The surface this nanobody covers on its target, a PRD domain-containing protein from Lactobacillaceae, is made of helical faces and a neighbouring loop. The helices mix nonpolar side chains with histidines, and the loop presents a proline among aliphatic and acidic residues. All structures and binding effects here are computed predictions, not measurements.

The target sequence is: MSGMDEPWLTEDVQKVLREAHHQAETADALAYVFKLMRQAEIEPTELQLVILINHVSEMVDRSITGEQLPAVEPEMFAGVSPVALNIAGQLVNHLGNLSDSEKYVVSIHFETALQNS

The starting nanobody, numbered sequentially rather than by an antibody scheme, is: EVQLVESGGGVVQPGGSLRLSCAASGFTIDHYFLYWYRQAAGIERELIASIIELDYPLYVKSVKGRFTISRDNSENTMYLQMNSLRAEDTGLYYCATGGPRGRVEAGRKHWGQGTLVTVSS

The two are predicted to dock like this:
């Protein structure tokens, strides 16, 4: 009953889903992300959302293949808000089989959306 | 094939400013993790600034508020604006890339040759 009925699912979001390499897994991941953002009152712009959902589709791909992002230096992210890091961590845990770099990288998407006034 | 060339280093007095450039060839910088490192004599290279995701800049504490990392995708060039320079900022400055976003050449960075910054004390 859930998933594709989310109010954030525009034509652009639907296009990303149709073009995803792993459509079912990506749809599940996006439903989870939309839930998290709603709970945290994160309201991305339309452009921020399209960029985020493309990134989530890539995360799903890596979760399935086991390919990993390059290592990052966690101390560089000390300025990222706890809310953004927490949501990123929940998403990474939900997808599974992802490196710790994924949390830090995707946290930037949530952080920029939080900085919207 | 992948090349990074730093420029803009020089000698400045404390409190001065310099702008470093990192010209990239063989790839487009908009899809890559981008870094600035520096190395003082006798110590390991240290990461000081990066653009990992989006144009969101990240800094270590020692340079935050004084240095600004940026990029210009149309020029395929990354920049480091350095203000309020201090003697401890003296060193060889390198730009580097950590590989394409979303694809891993794990553990392999591409480095420039460096540009020397000297802050006279």
């Amino acid at each position: 009953m859930s998933g594709m009925d989310e109010p954030w699912l525009t034509e652009d979001v639907q296009k990303v889903l149709r073009e995803a390499h792993h459509q079912a897994e990506t749809a599940d991941a996006l439903a989870y992300v939309f839930k998290l953002m709603r709970q945290a009152e994160i309201e991305p712009t339309e452009l921020q959302l399209v960029i985020l959902i493309n990134h989530v589709s890539e995360m799903v791909d890596r979760s399935i293949t086991g390919e990993q992002l390059p290592a990052v230096e966690p101390e560089m992210f000390a300025g990222v808000s706890p809310v953004a890091l927490n949501i990123a961590g929940q998403l990474v845990n939900h997808l599974g089989n992802l490196s710790d770099s994924e949390k830090y990288v995707v946290s930037i998407h949530f952080e920029t959306a939080l900085q919207n006034s | 094939e992948v090349q990074l060339v730093e420029s803009g280093g020089g000698v400045v007095q404390p409190g001065g400013s310099l702008r470093l450039s990192c010209a990239a060839s063989g790839f487009t910088i908009d899809h890559y993790f981008l870094y600035w490192y520096r190395q003082a004599a006798g110590i390991e290279r240290e990461l000081i600034a990066s653009i990992i995701e989006l144009d969101y800049p990240l800094y270590v504490k020692s340079v935050k508020g004084r240095f600004t990392i940026s990029r210009d995708n149309s020029e395929n060039t990354m920049y480091l604006q350095m203000n309020s320079l201090r003697a401890e900022d003296t060193g060889l400055y390198y730009c580097a890339t950590g590989g394409p976003r979303g694809r891993v050449e794990a553990g392999r960075k591409h480095w420039g040759q460096g540009t020397l910054v000297t802050v006279s004390s």

In the starting model, CDR2 lies across the helices. Binder E53 hydrogen-bonds to target H55 and H109, binder L54 and Y56 gather around target I108, and binder L58 rests on target M76 and F77. The binder's framework L47 meets target E73 and M76. Along the loop, F33 of CDR1 sits against target P70, and V104 of CDR3 against target E67, Q68 and L69. Each round mutates the best design so far, called the reference, and is judged against it.

Round 1 is L54Y in CDR2, and the predicted verdict is greatly reduced binding. The leucine lies against target I108 and H109, whereas the tyrosine variant cannot be placed reliably on the target. The ring may be too bulky, but there are no trustworthy new contacts to check that against.

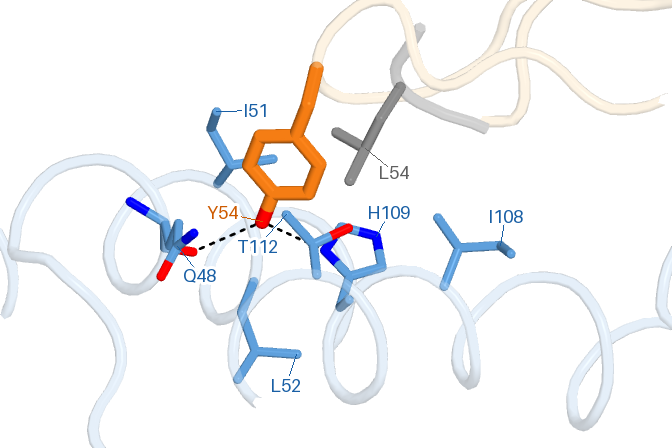
L54Y is shown with the old side chain in gray, the new in orange, and target Q48, I51, L52, I108, H109 and T112 in blue. In every panel, a dashed line is a polar contact in that particular model; a bond that most other predictions lack is treated as absent in the text.

Round 2 looks at G99N in CDR3, and the predicted call is essentially no change. The glycine has no steady partner, and the asparagine only grazes target P70. Binder V104 meanwhile lets go of target Q68 and L69, which suggests those contacts count for little. The glycine stays.

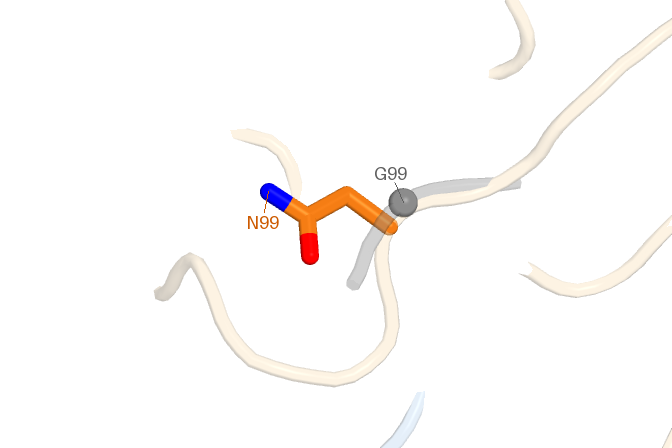
G99N is shown with no target residue near enough to draw.

In round 3, Y59S in CDR2 seems to help predicted binding, and it becomes the reference. Either side chain only brushes target M76, so the benefit is probably indirect. Binder I52 now reaches target F77, and binder Y56 gains a hydrogen bond to target Q115. Removing the ring may let CDR2 settle more comfortably.

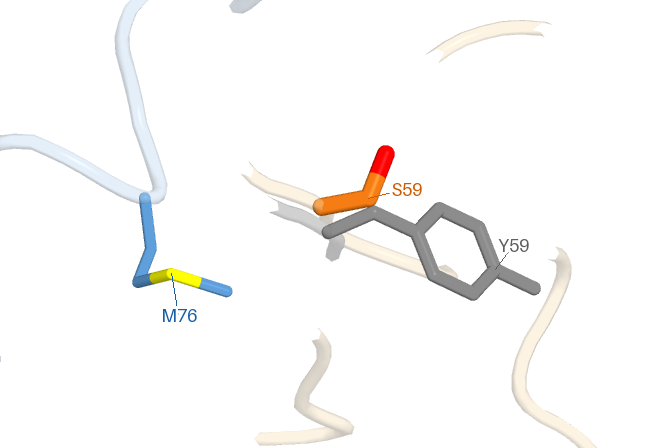
Y59S is shown beside target M76.

For round 4, G98Q in CDR3, the computed verdict is improved binding, and the mutation joins Y59S in the reference. Glycine makes no lasting contact, while glutamine lies against target P70. Its methylene groups plausibly cover more of the proline ring, which binder F33 already touches.

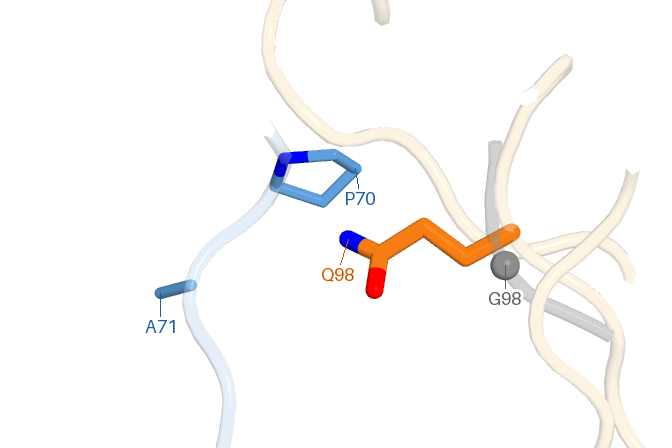
G98Q is shown with target P70 and A71.

Round 5 takes F33T in CDR1, and the prediction is much weaker binding. Phenylalanine rests on target P70, and with threonine the complex has no dependable arrangement. Aromatic faces pair well with proline rings, and a short, partly polar side chain probably cannot replace one. F33 is retained.

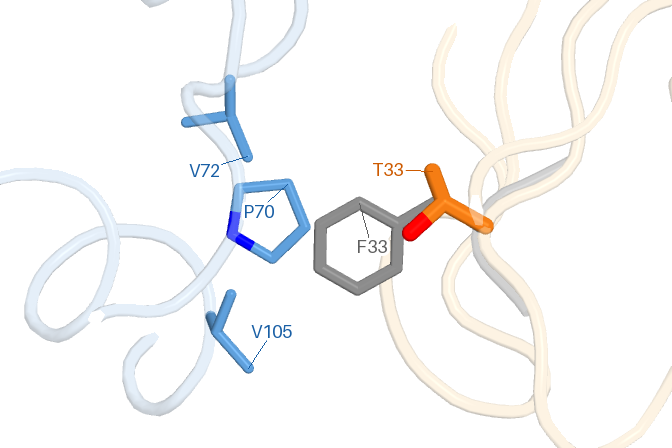
F33T is overlaid on the earlier design's pose, with target P70, V72 and V105.

Y56K, the CDR2 mutation of round 6, seems to hurt modelled binding badly. Tyrosine spans target I108, E111 and T112 and hydrogen-bonds to target Q115, while lysine keeps only I108. One might expect a salt bridge to target E111, but none appears. The helix seems to prefer a broad ring to a flexible charged chain.

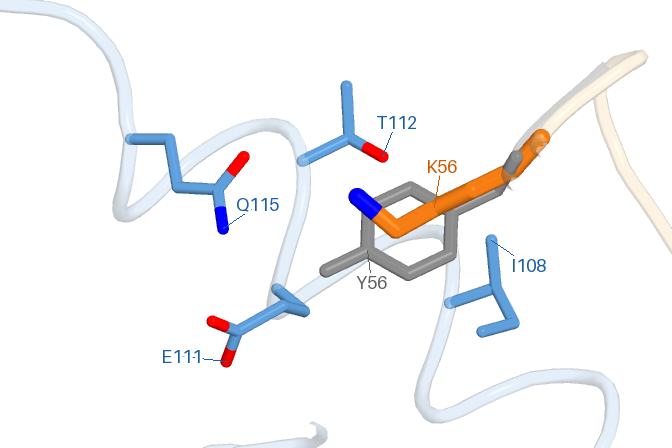
Y56K is shown against target I108, E111, T112 and Q115.

The predicted verdict on round 7, L58F in CDR2, is a large loss of binding. Leucine contacts target M76 and F77, but phenylalanine sits over E75 and M76. Binder I52 picks up target M76, and binder Y56 bonds to the backbone of target G79 while leaving T112. Binder L47 also loses target E73, and binder E53 its hydrogen bond to target H55. The ring apparently pushes the wider interface out of register.

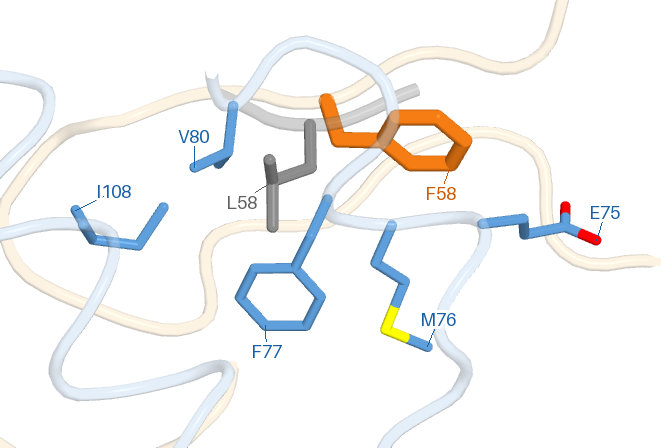
L58F is shown among target E75, M76, F77, V80 and I108.

Round 8 turns to G102Q in CDR3, and the computed call is about the same binding. A faint contact with target L69 gives way to an equally faint one with target R62, as one would expect at the rim of an interface. The reference is unchanged.

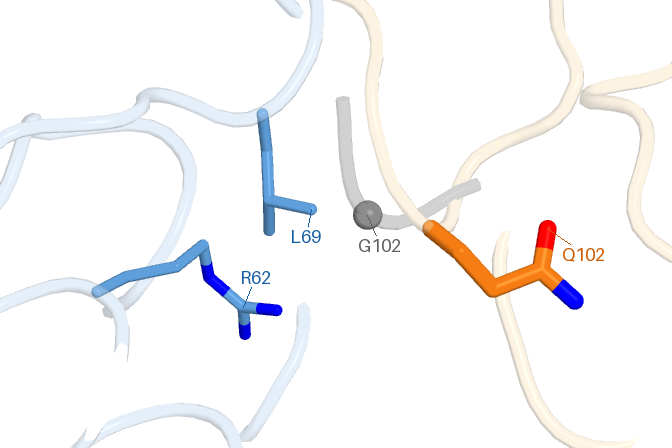
G102Q is shown with target R62 and L69.

In round 9, R103Y in CDR3 seems not to matter for predicted binding. Arginine only skims target E67, with no salt bridge, and tyrosine skims target E67 and Q68. There is apparently little here to lose with the charge or gain with the ring, and R103 stays.

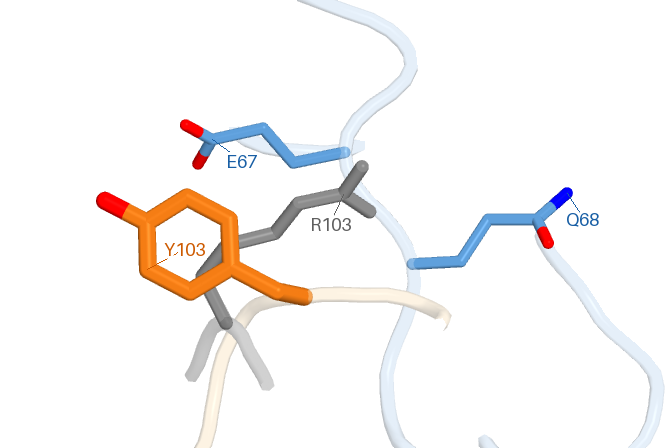
R103Y is shown near target E67 and Q68.

Round 10 is L58W, and the modelled verdict is reduced binding. Tryptophan lies on target E75 and M76 and hydrogen-bonds to the E75 backbone, but gives up the leucine's contact with target F77. Binder I52 gains target M76, while binder L47 loses target E73 and M76 and binder Y56 loses target E111. Both aromatics miss F77 and disturb their neighbours, so leucine's shape probably matters more than added surface.

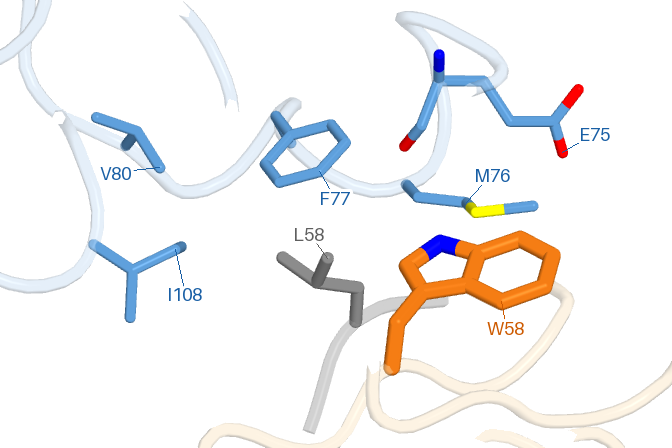
L58W is shown among target E75, M76, F77, V80 and I108.

Round 11 examines Q98W, and the predicted call is weaker binding, so glutamine stays. Both side chains lie against target P70, and the contacts do not explain the difference. An aromatic ring beside a proline is evidently no guarantee of a gain.

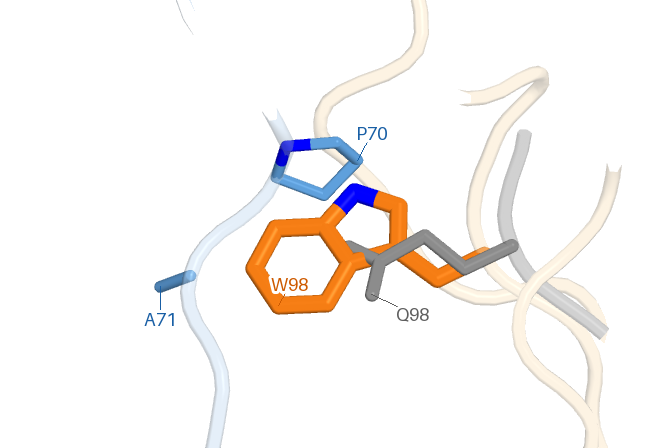
Q98W is shown with target P70 and A71.

G102K, in round 12, seems to leave computed binding where it is. Where glycine brushes target L69, lysine forms a salt bridge with target E58. An exposed ion pair often only repays the cost of shedding water and ordering a long side chain, which may be the case here. The reference keeps its glycine.

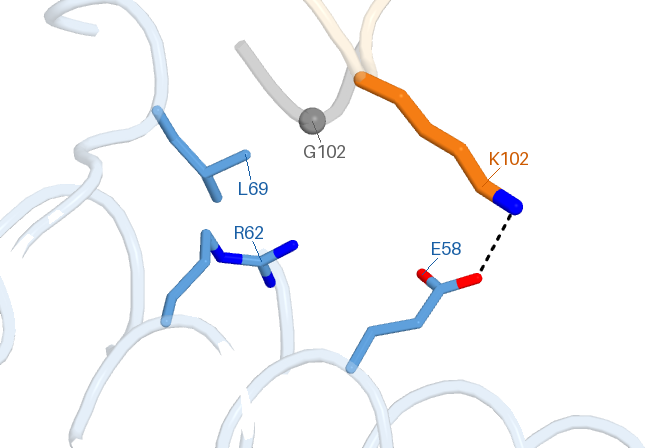
G102K is shown with target E58, R62 and L69.

Round 13 repeats L54Y, now on the Y59S/G98Q reference, and the predicted verdict is again far weaker binding. Tyrosine keeps the leucine's partners, target I108 and H109, adds target I51 and T112, and hydrogen-bonds to target H109 and the Q48 backbone. Yet binder F33, L47 and I52 come away from target P70, E73 and F77, respectively. The larger ring probably wins its local contacts by levering the nanobody off the rest of the site.

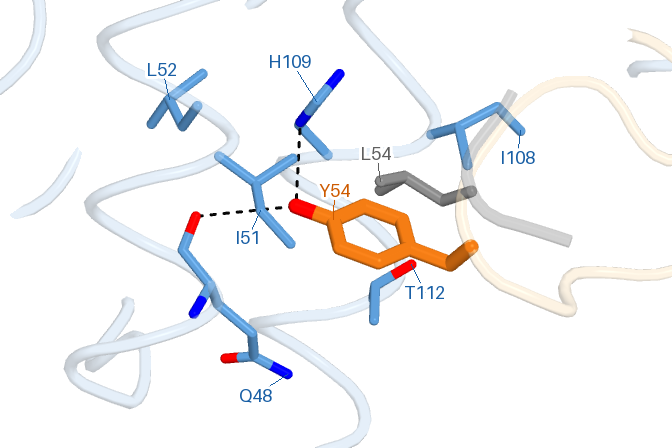
L54Y is shown among target Q48, I51, L52, I108, H109 and T112.

Round 14 looks at E53L in CDR2, and the prediction is a steep drop in binding. Leucine preserves the nonpolar contact with target V105, I108 and H109 but cannot make glutamate's hydrogen bonds to target H55 and H109. Elsewhere, binder L54 gains target I51 and binder I52 loses target F77. With local packing preserved, the likeliest cause is the missing carboxylate, a good acceptor for histidine NH groups.

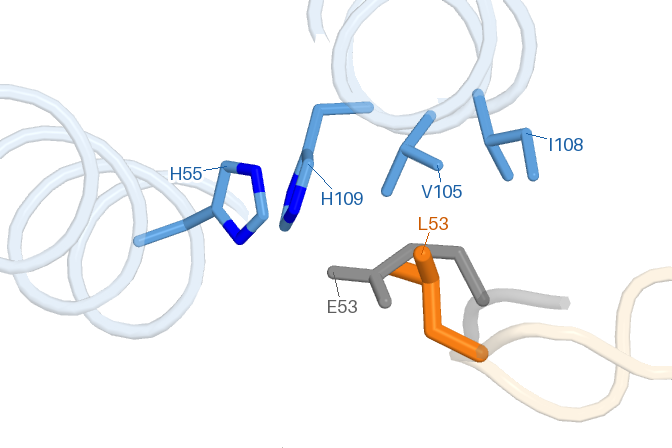
E53L is shown with target H55, V105, I108 and H109.

In round 15, F33W seems to help predicted binding, and it enters the reference. Phenylalanine reaches only target P70, whereas the indole spreads over target L69, P70, V72 and V105, linking loop to helix. Binder I52 loses target F77, and binder Y56 its bond to target Q115, but the wider nonpolar cover appears to outweigh both. Taken with threonine, this points to a preference for a large aromatic face.

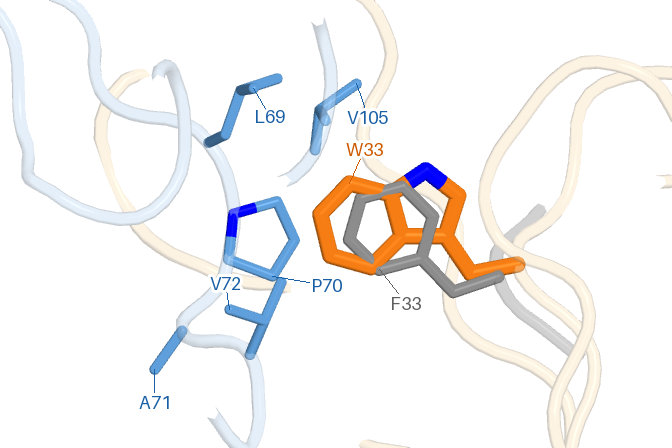
F33W is shown against target L69, P70, A71, V72 and V105.

The computed verdict on round 16, S59A, is essentially unchanged binding, and serine stays. Both residues just graze target M76. The hydrogen bond from binder Y56 to target Q115 returns without evident benefit, so neither that bond nor the serine hydroxyl looks decisive. Small size may be what suits this position.

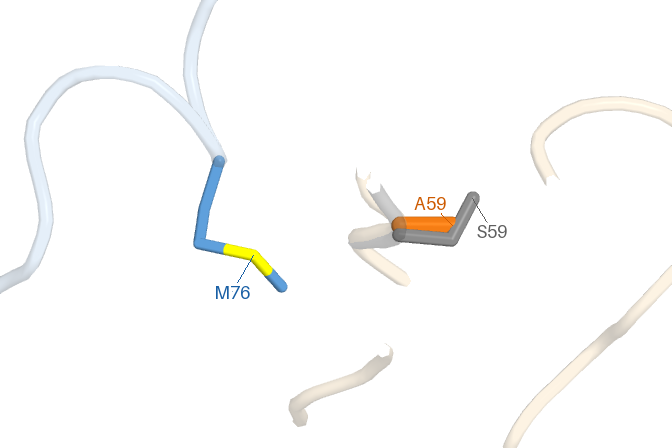
S59A is shown beside target M76.

Round 17 takes R103N, and the predicted call is no real effect. Asparagine, like arginine, makes only glancing contact with target E67. Charged, aromatic and small polar side chains all fare alike here, which fits a peripheral position, and the reference stands.

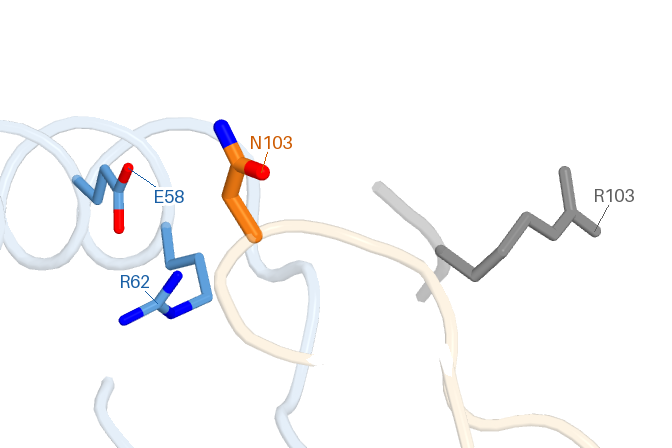
R103N is shown with the old binder overlaid on the new pose, near target E58 and R62.

L54N, in round 18, seems to hurt modelled binding and is not kept. Asparagine trades leucine's nonpolar contact with target I108 and H109 for hydrogen bonds to target H109 and T112. Binder I52 gains target V105, but binder E53 loses its bond to target H55. Since tyrosine also adds hydrogen bonds and fares poorly, the position seems to need a moderately sized hydrophobe.

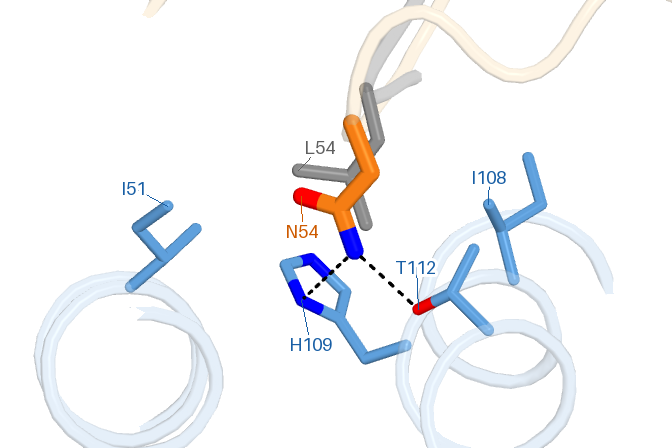
L54N is shown with target I51, I108, H109 and T112.

The best design overall is F33W/Y59S/G98Q, which is predicted to bind far better than the start and has a confidently modelled interface. Its sequence is: EVQLVESGGGVVQPGGSLRLSCAASGFTIDHYWLYWYRQAAGIERELIASIIELDYPLSVKSVKGRFTISRDNSENTMYLQMNSLRAEDTGLYYCATQGPRGRVEAGRKHWGQGTLVTVSS

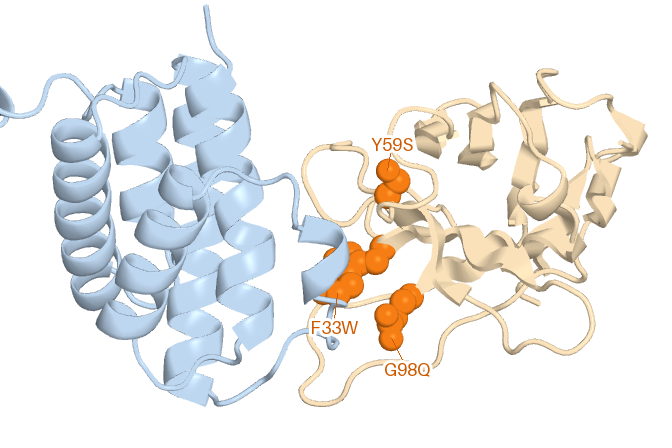
The whole final complex has the target in pale blue, the binder in pale orange, and the side chains that differ from the start as orange spheres.

The predictions favor a binder whose CDR2 fits the helices closely. That means a carboxylate at binder position 53 for target H55 and H109, a leucine at 54 against target I108 and H109, a tyrosine at 56 across target I108, E111 and T112, and a leucine at 58 on target M76 and F77. The binder's framework L47 and V60 add cover around target M76. Over the target's P70 loop, the models prefer a broad aromatic at binder position 33, with tryptophan the best tried, and glutamine over either glycine or tryptophan at 98. They also favor a small residue at binder position 59, while 99, 102 and 103 are indifferent to the mutations tried.

The binder changes they disfavor are aromatic bulk at 54 or 58, a polar replacement at 54, a hydrophobe in place of E53, and loss of the ring at 33 or 56. On this surface, a new hydrogen bond or salt bridge does not by itself improve predicted binding, and added contact seems to pay only when the main CDR2 anchors and the cover over target P70 stay in place.